A loop glycine just past the end of a helix is the landmark of this site: with no side chain, it lets a binder come right up to the target's backbone. The target is a DUF1413 domain-containing protein from Pseudomonadota, and the binder is a nanobody. All structures and binding verdicts here come from computation, not experiment.

Target sequence: MDQVLQSRLQKTLSERPPGLFHFPEVYGRGWSGLYIGDRVKLGNDFLRLVRQGRFEGVEDTGDKKRGGRLYRKVRGRRDRDGAG

Starting nanobody: DVQLVESGGGLVQPGGSLRLSCAASGFTFSQYPMGWFRQAPGKEREFIGAISPYNGFTYYADSEQGRFTISRDNSKNTLYLQMNSLRPEDTAVYYCAKFEYWSYDPKRLAENAYWGQGTLVTVSS

In silico complex, binder last:
């Protein structure tokens, strides 16, 4: 997954309210137009990045439901500004 | 094999500061979330905070009061804990941890963590 897409996803996720979601909801426009092999690759890339802590406030729930793996946007928490 | 070696512990007076280091080897340091736990005598191991390998963002235990700062230096494969305004209740063995998965639940972080042997911090007059 390239850095342009990662940055787009980070922005989308930062604007999202707390709660459960599936990756296609965050990927957004163009998801249904991807070949299935590309969707599988992007989905696996997203899981790996979430598990490595790439997206602030986002975690893997470890669960799968209809629509695939469930992720969580956690409620905002105080962090140290510029802690970097 | 994963190895985590904490250092920088010692005796410090109340109100003092101390910087702990954790030298990491046996894995690609820059790809894993890491963090710190501590264990005071007779108490359970307590989460301090975690740091992402991406953007360096951190999160800390709800009980943390802004006195501790976690940082990492990928060029040195080293994790740090800066502790300021130390109090006698901060006396504990401090453990560096490598986490397999990022989580906002400290129990889930700990379940899959690799641990160092710890470094003792004693805060006393």
């Amino acid at each position: 997954m390239d850095q342009v897409l990662q940055s787009r996803l980070q922005k989308t996720l930062s604007e999202r309210p707390p709660g459960l979601f599936h990756f296609p909801e965050v990927y957004g426009r163009g998801w249904s137009g991807l070949y299935i092999g590309d969707r599988v690759k992007l989905g696996n890339d997203f899981l790996r990045l979430v598990r490595q802590g790439r997206f602030e406030g986002v975690e893997d729930t470890g669960d799968k439901k209809r629509g695939g793996r469930l992720y969580r946007k956690v409620r905002g928490r105080r962090d140290r500004d510029g802690a970097g | 094999d994963v190895q985590l070696v904490e250092s920088g512990g010692g005796l410090v007076q109340p109100g003092g500061s101390l910087r702990l280091s954790c030298a990491a080897s046996g894995f690609t340091f820059s790809q894993y979330p890491m963090g710190w736990f501590r264990q005071a005598p007779g108490k359970e191991r307590e989460f301090i905070g975690a740091i992402s390998p991406y953007n360096g963002f951190t999160y800390y235990a709800d009980s943390e009061q802004g006195r501790f700062t976690i940082s990492r230096d990928n060029s040195k494969n080293t994790l740090y804990l800066q502790m300021n305004s130390l109090r006698p209740e901060d006396t504990a063995v401090y453990y560096c941890a490598k986490f397999e998965y990022w989580s906002y639940d400290p129990k889930r972080l700990a379940e899959n963590a690799y641990w160092g042997q710890g470094t003792l911090v004693t805060v006393s007059s």

Numbering runs sequentially along each chain, not by an antibody scheme. The glycine is target G53. Initially, the nanobody's CDR2 loop covers target Q52 through E56, while CDR3 reaches target R51, G53, G57, E59, D60 and V74. Each mutant is made from, and compared with, the best design so far, called the parent.

## Mutant 1

Q: Binder S52 hydrogen-bonds to the backbone of target G53, T58 has no steady contact, and W102 pairs backbones with target R51 while resting on G53. What do S52->N, T58->I and W102->M do?

A: Together they are predicted to strengthen binding, and this becomes the parent. In a shifted pose, N52 keeps the G53 bond and, along with binder N55, gains one to target E56. Binder Y54 now bonds to target R54. M102 preserves the tryptophan's contacts, and I58 grazes target R77 through R80. The richer polar network may help, but no mutation can be credited alone.

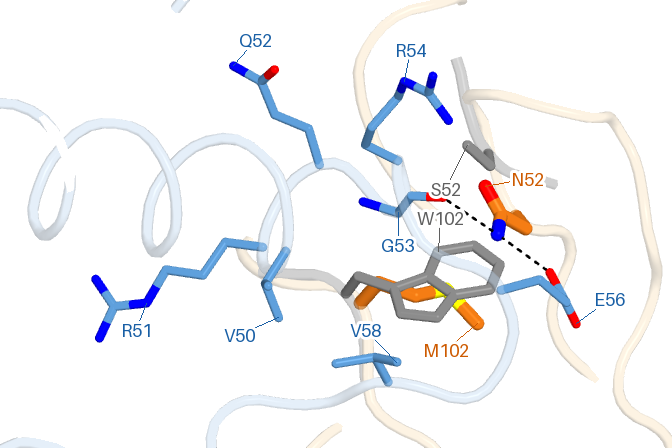
W102->M and S52->N, with old side chains gray, new ones orange, and target residues including R51, G53 and E56 blue. Only one of the repeated predictions is pictured each time, with dashes for its possible hydrogen bonds; some don't hold up in repeat predictions, and the text doesn't count them.

## Mutant 2

Q: Binder F57 lies against target E56. Does adding a hydroxyl through F57->Y matter?

A: Predicted binding is about the same, so the parent stays. Y57 keeps the E56 contact and also reaches target R78, apparently to little benefit.

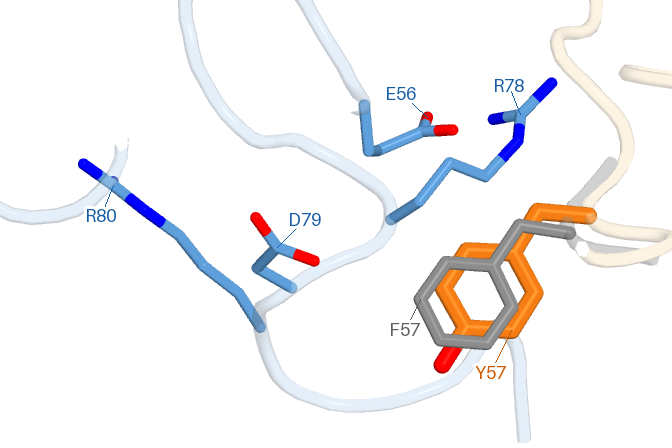
F57->Y beside target E56 and R78.

## Mutant 3

Q: In CDR3, binder D105 only brushes target E59. What follows from D105->S?

A: The mutation is predicted to strengthen binding and is carried forward. S105 makes a backbone hydrogen bond to E59. Removing a negative charge beside the glutamate probably lets the loop settle closer.

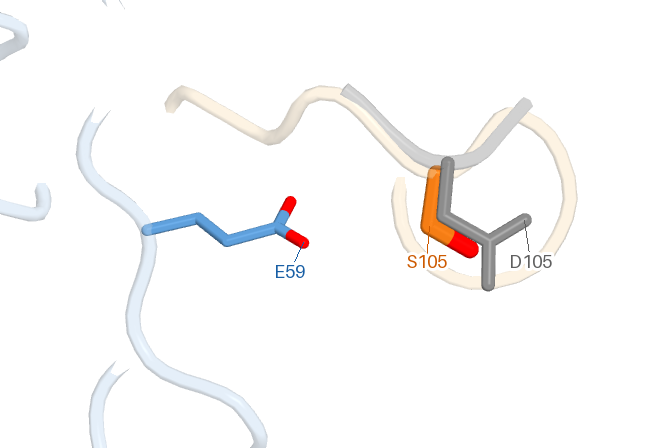
D105->S beside target E59.

## Mutant 4

Q: Binder Y54 contacts target G53 and R54, Y59 leans on target R77, and Y101 bonds to target R51. How do Y54->R, Y59->R and Y101->M fare?

A: They are predicted to weaken binding greatly and are dropped. No reliable pose emerges to explain why. Losing three rings while adding positive charge near target arginines is a plausible cause.

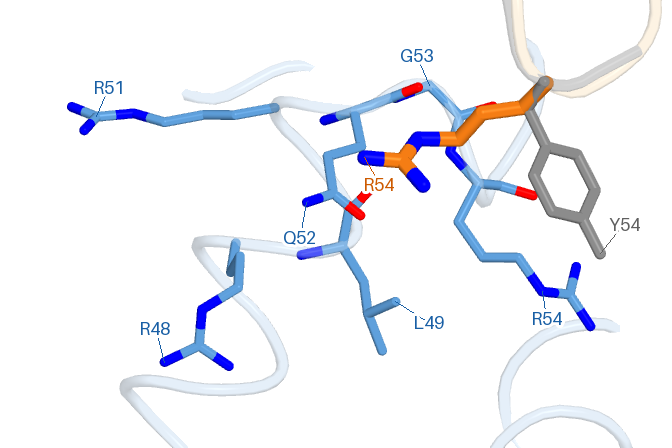
Y54->R laid onto the parent's pose, near target Q52, G53 and R54.

## Mutant 5

Q: Binder I58 has no lasting contact, while M102 meets target R51 and G53. What comes of I58->Y with the reversion M102->W?

A: Binding is predicted to change little, and the parent stands. Y58 reaches target R77, and W102 keeps the backbone pairing. The pose shifts, costing binder N52 and N55 their bonds to target E56, while Y54 bonds to target Q52 instead of R54. Gains and losses may cancel.

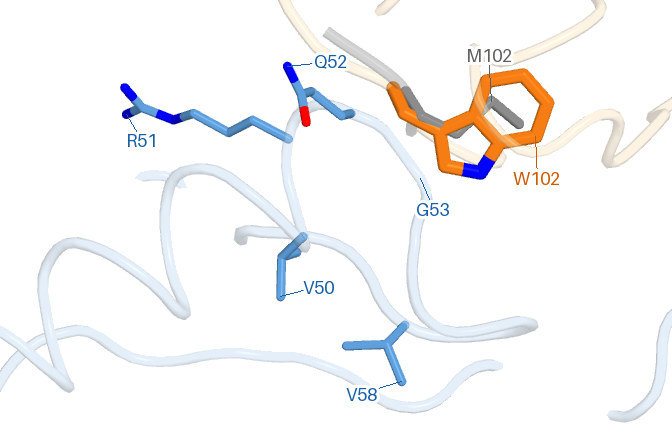
M102->W near target R51 and G53.

## Mutant 6

Q: Binder N52 bridges target G53 and E56, and Y54 lies on target G53 and R54, bonding to the latter. What about N52->R with Y54->M?

A: This pair is predicted to weaken binding sharply and is discarded. R52 keeps the G53 bond and forms a salt bridge with target D79, but the CDR2 bonds to E56 vanish and M54 scarcely reaches target R54. A new charge pair seemingly cannot repay the combined losses.

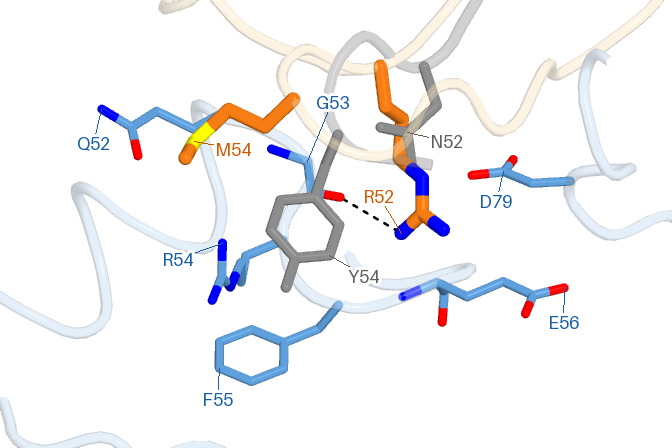
N52->R and Y54->M among target G53, R54, E56 and D79.

## Mutant 7

Q: Binder F57 touches target E56, while Y104 hydrogen-bonds to target E56, G57 and E59 and rests on V74. What happens with F57->R and Y104->S?

A: Predicted binding weakens greatly, so neither is kept. The model cannot place this mutant with confidence. Serine is probably too small to fill the tyrosine's place, though this pair alone cannot separate the two effects.

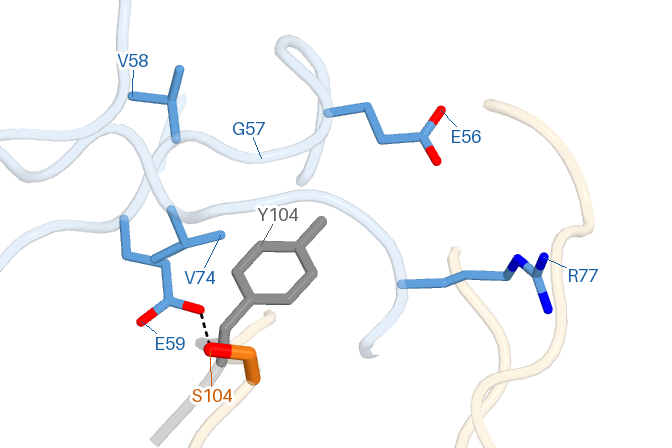
Y104->S near target E56, G57, E59 and V74.

## Mutant 8

Q: Binder S30, in CDR1, and I58 lack steady contacts, and M102 sits at target R51 and G53. How does S30->N with I58->T and M102->F compare?

A: The set is predicted to weaken binding substantially and is left behind. F102 keeps the methionine's contacts, and N30 and T58 make no steady ones, yet binder N52, N55 and F57 all let go of target E56. That may be the cost, but local contacts do not reveal which mutation causes it.

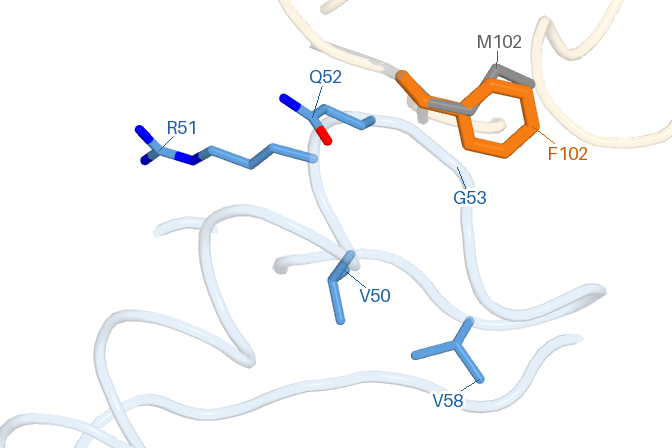
M102->F near target R51 and G53.

## Mutant 9

Q: Binder Y54 and Y101 bond to target R54 and R51, respectively. Binder R108, though near the like-charged R51, forms a salt bridge with target D60 and bonds to the D60 and T61 backbone. What do Y54->W, Y101->S and R108->Y bring?

A: A large weakening of binding is predicted, and the parent remains. With no trustworthy pose, the cause is uncertain, although tyrosine cannot reproduce the salt bridge and serine offers R51 little surface.

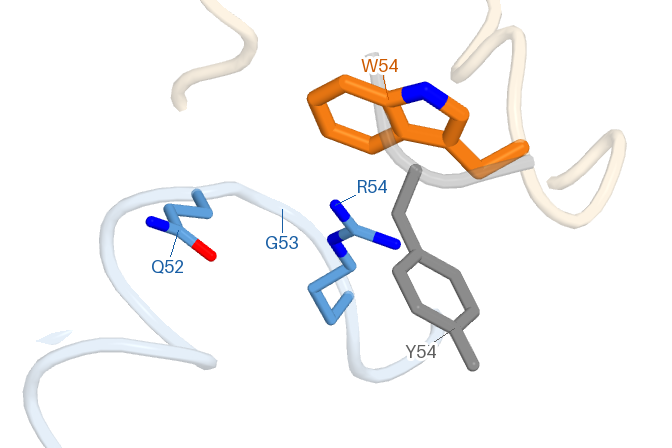
Y54->W beside target Q52, G53 and R54.

## Mutant 10

Q: Binder F57 still rests on target E56. What does F57->R do alone?

A: It leaves predicted binding essentially unchanged and is not adopted. R57 merely skims target E56, D81 and A83. The ring therefore seems dispensable, which points to Y104->S as the main problem in mutant 7.

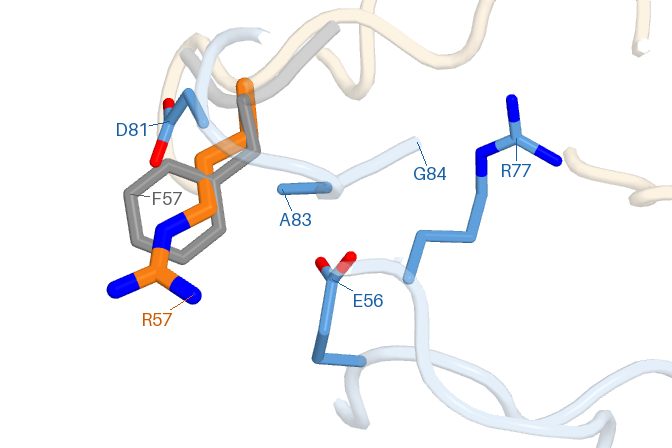
F57->R near target E56, D81 and A83.

## Mutant 11

Q: Binder S103 hydrogen-bonds to target E59, and the Y104 side chain to target E56 and the G57 backbone. What is the effect of S103->L and Y104->F?

A: They are predicted to weaken binding severely and are set aside. In a shifted pose, L103 touches E59 and F104 still lies on target G57 and V74, but their side-chain hydrogen bonds are gone. Nonpolar contact seems a poor substitute for one or both hydroxyls.

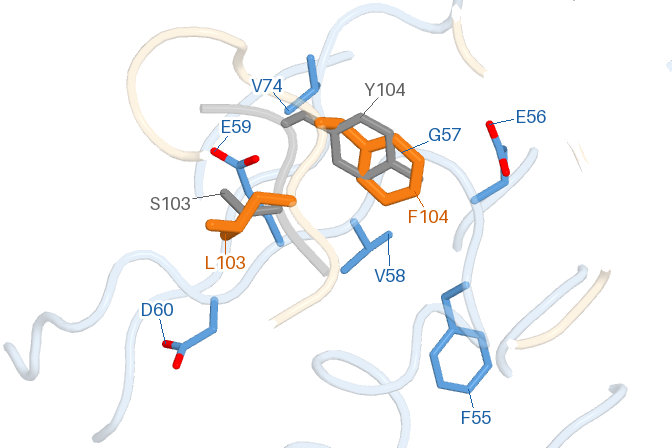
Y104->F and S103->L among target E56, G57, E59 and V74.

## Mutant 12

Q: Binder Y54, Y59 and Y101 rest against target R54, R77 and R51, respectively. Where do Y54->P, Y59->F and Y101->L lead?

A: Binding is predicted to weaken greatly, leaving the parent in place. L101 still touches R51 without a hydrogen bond, while P54 and F59 lose steady contact. The pose moves and CDR2 loses its bonds to target E56. Proline may distort that loop, though its effect is not isolated.

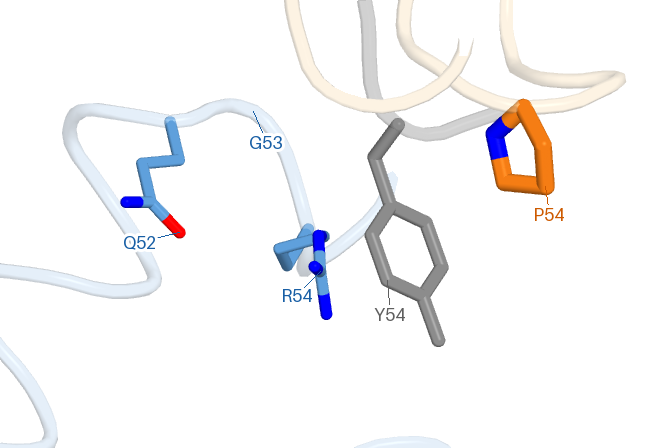
Y54->P beside target Q52, G53 and R54.

## Mutant 13

Q: Binder Y59 leans on target R77, and E100, in CDR3, has no steady partner. What results from Y59->R and E100->R?

A: The pair is predicted to strengthen binding and gives the new parent. R59 forms a salt bridge with target E56, bonds to the R75 backbone and lies against R77 and D81. Binder G56 and I58 gain backbone pairings with target G84 and G82. Since R100 makes no steady contact, R59 looks the likelier contributor, but an overall charge effect is possible. Y59->R also appeared in mutant 4, so a losing combination need not condemn each member.

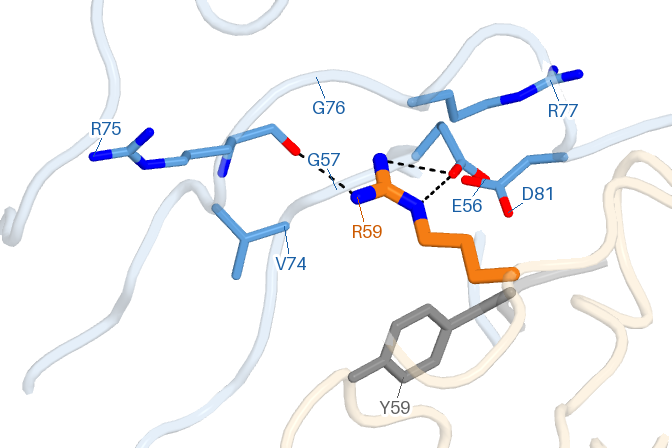
Y59->R among target E56, R75, R77 and D81.

## Mutant 14

Q: Binder G56 pairs backbones with target G84, F57 touches target E56, R77 and A83, and R108 holds target D60 and T61. How do G56->R, F57->H and R108->V fare?

A: They are predicted to weaken binding sharply and are dropped. No dependable pose is found. Valine cannot make the D60 salt bridge, and replacing glycine may crowd the target's tail, but both explanations are conjecture.

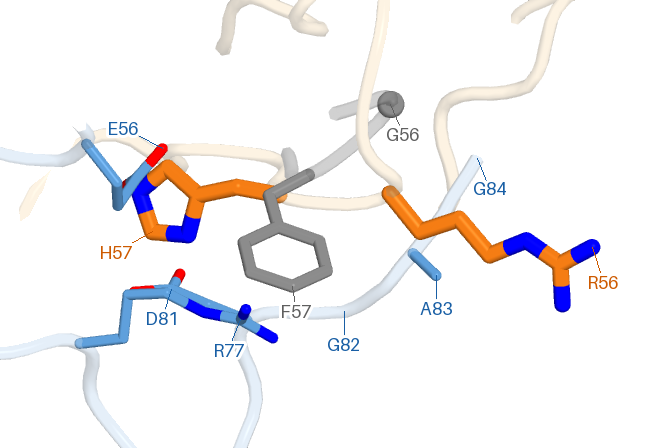
F57->H and G56->R laid onto the parent's pose, near target E56, R77, A83 and G84.

## Mutant 15

Q: Binder N52 hydrogen-bonds to target E56 and the G53 backbone. What does N52->H change?

A: This single mutation is predicted to weaken binding greatly, so N52 stays. H52 engages target E59 instead as the pose shifts. Binder Y54 loses its bond to target R54, and N55 its bond to E56. The bulkier ring apparently cannot bridge G53 and E56 as the compact amide does.

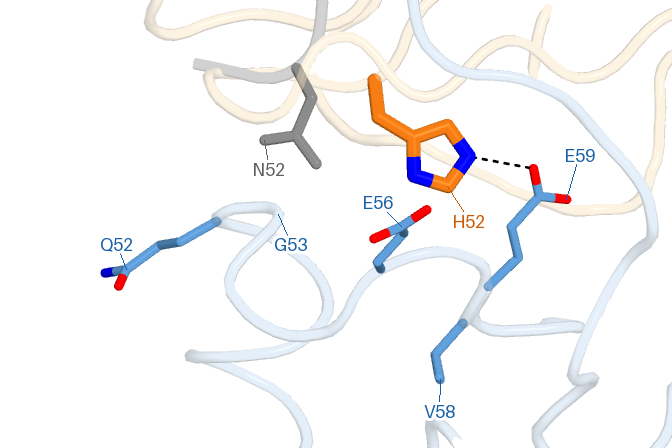
N52->H near target G53, E56 and E59.

## Mutant 16

Q: Binder S105 makes a backbone hydrogen bond to target E59. Does S105->N make a difference?

A: Predicted binding holds about level, and serine is retained. N105 makes the same bond. Because asparagine resembles the original aspartate without its charge, this supports relief of repulsion as the reason for mutant 3's gain.

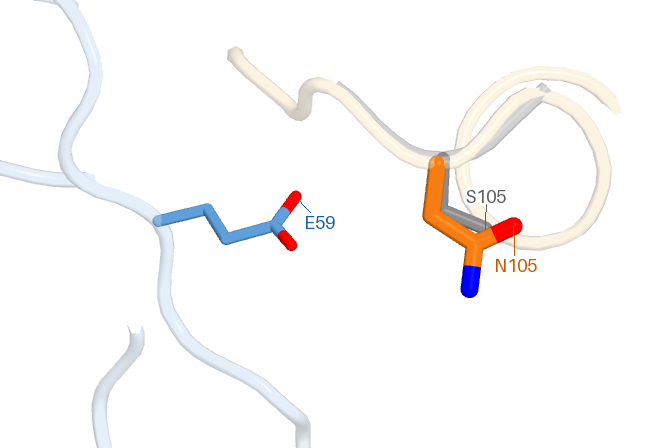
S105->N beside target E59.

## Mutant 17

Q: Binder N52 bonds to target G53 and E56, Y54 to target R54, and R59 to target E56 and R75. What follows from N52->P, Y54->N and R59->I?

A: The trio is predicted to weaken binding severely and is discarded. In a shifted pose, P52 and N54 only graze target Q52 and R54, and I59 has no steady contact. New backbone bonds form elsewhere in CDR2, but probably cannot replace the dismantled side-chain network.

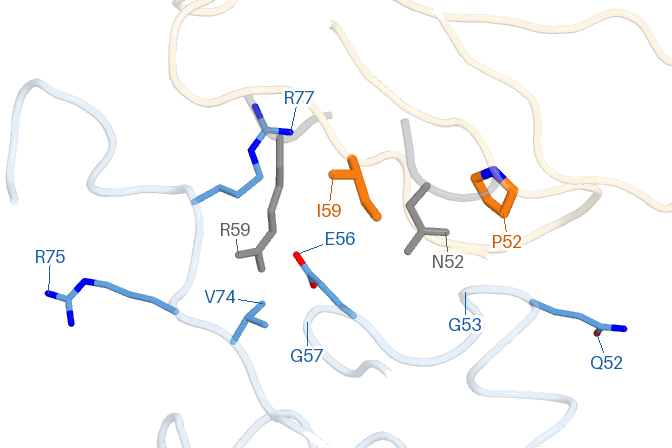
R59->I and N52->P among target G53, E56, R75 and R77.

## Mutant 18

Q: Binder M102 pairs backbones with target R51 and covers G53. What happens with M102->V?

A: Little change in binding is predicted, and methionine stays. V102 keeps both contacts and adds packing against R51, while binder Y104 loses its bond to target E56. The backbone seems to do most of the work at position 102.

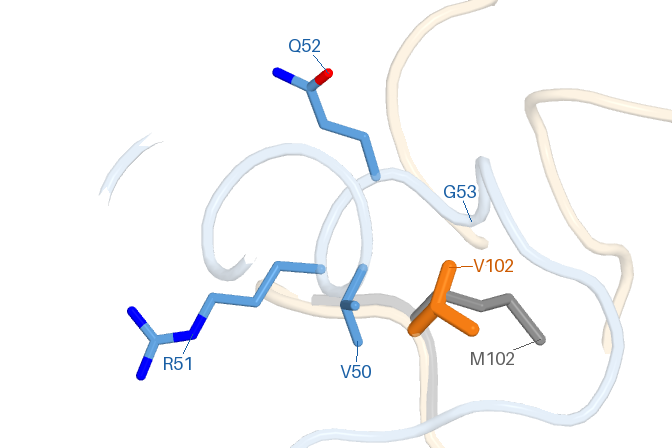
M102->V near target R51 and G53.

## The resulting design

The best design is mutant 13, carrying S52->N, T58->I, Y59->R, E100->R, W102->M and D105->S. Together these are predicted to strengthen binding greatly over the start. Its confidently modelled interface extends into the framework, where binder Y60, A61 and D62 bond to target R78 and E64 forms a salt bridge with target R80.

Final sequence: DVQLVESGGGLVQPGGSLRLSCAASGFTFSQYPMGWFRQAPGKEREFIGAINPYNGFIRYADSEQGRFTISRDNSKNTLYLQMNSLRPEDTAVYYCAKFRYMSYSPKRLAENAYWGQGTLVTVSS

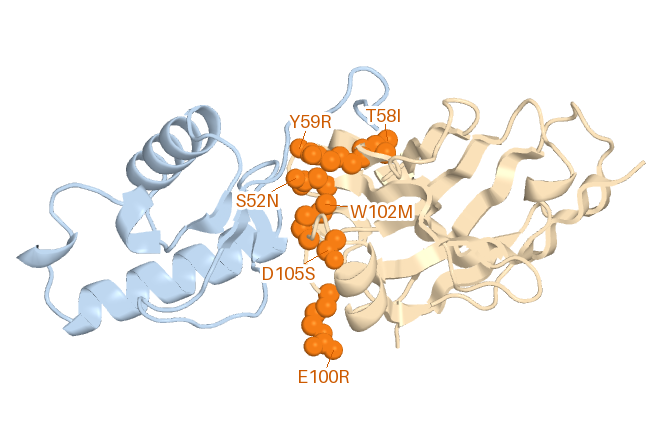
The final complex, with the target pale blue, the binder pale orange and side chains that differ from the start as orange spheres.

## What this target wants

In CDR2, the predictions favor polar partners around target E56: a compact amide at binder 52 that also reaches the G53 backbone, N55 alongside, and arginine at 59. Tyrosines at binder 54 and 101 offer target R54 and R51 both a flat surface and a hydrogen bond, though neither was changed alone.

In CDR3, they favor hydroxyl-bearing S103 and Y104 along target E56 through E59, a small uncharged residue at 105, and R108 against target D60. Binder 57 is more tolerant, accepting tyrosine or arginine, and 102 accepts valine in place of methionine.

The predictions argue against an acid at binder 105, histidine at 52, shrinking Y104, or stripping the hydroxyls from 103 and 104 together. Every combination that replaces binder Y54, Y101 or R108 is also predicted to weaken binding greatly.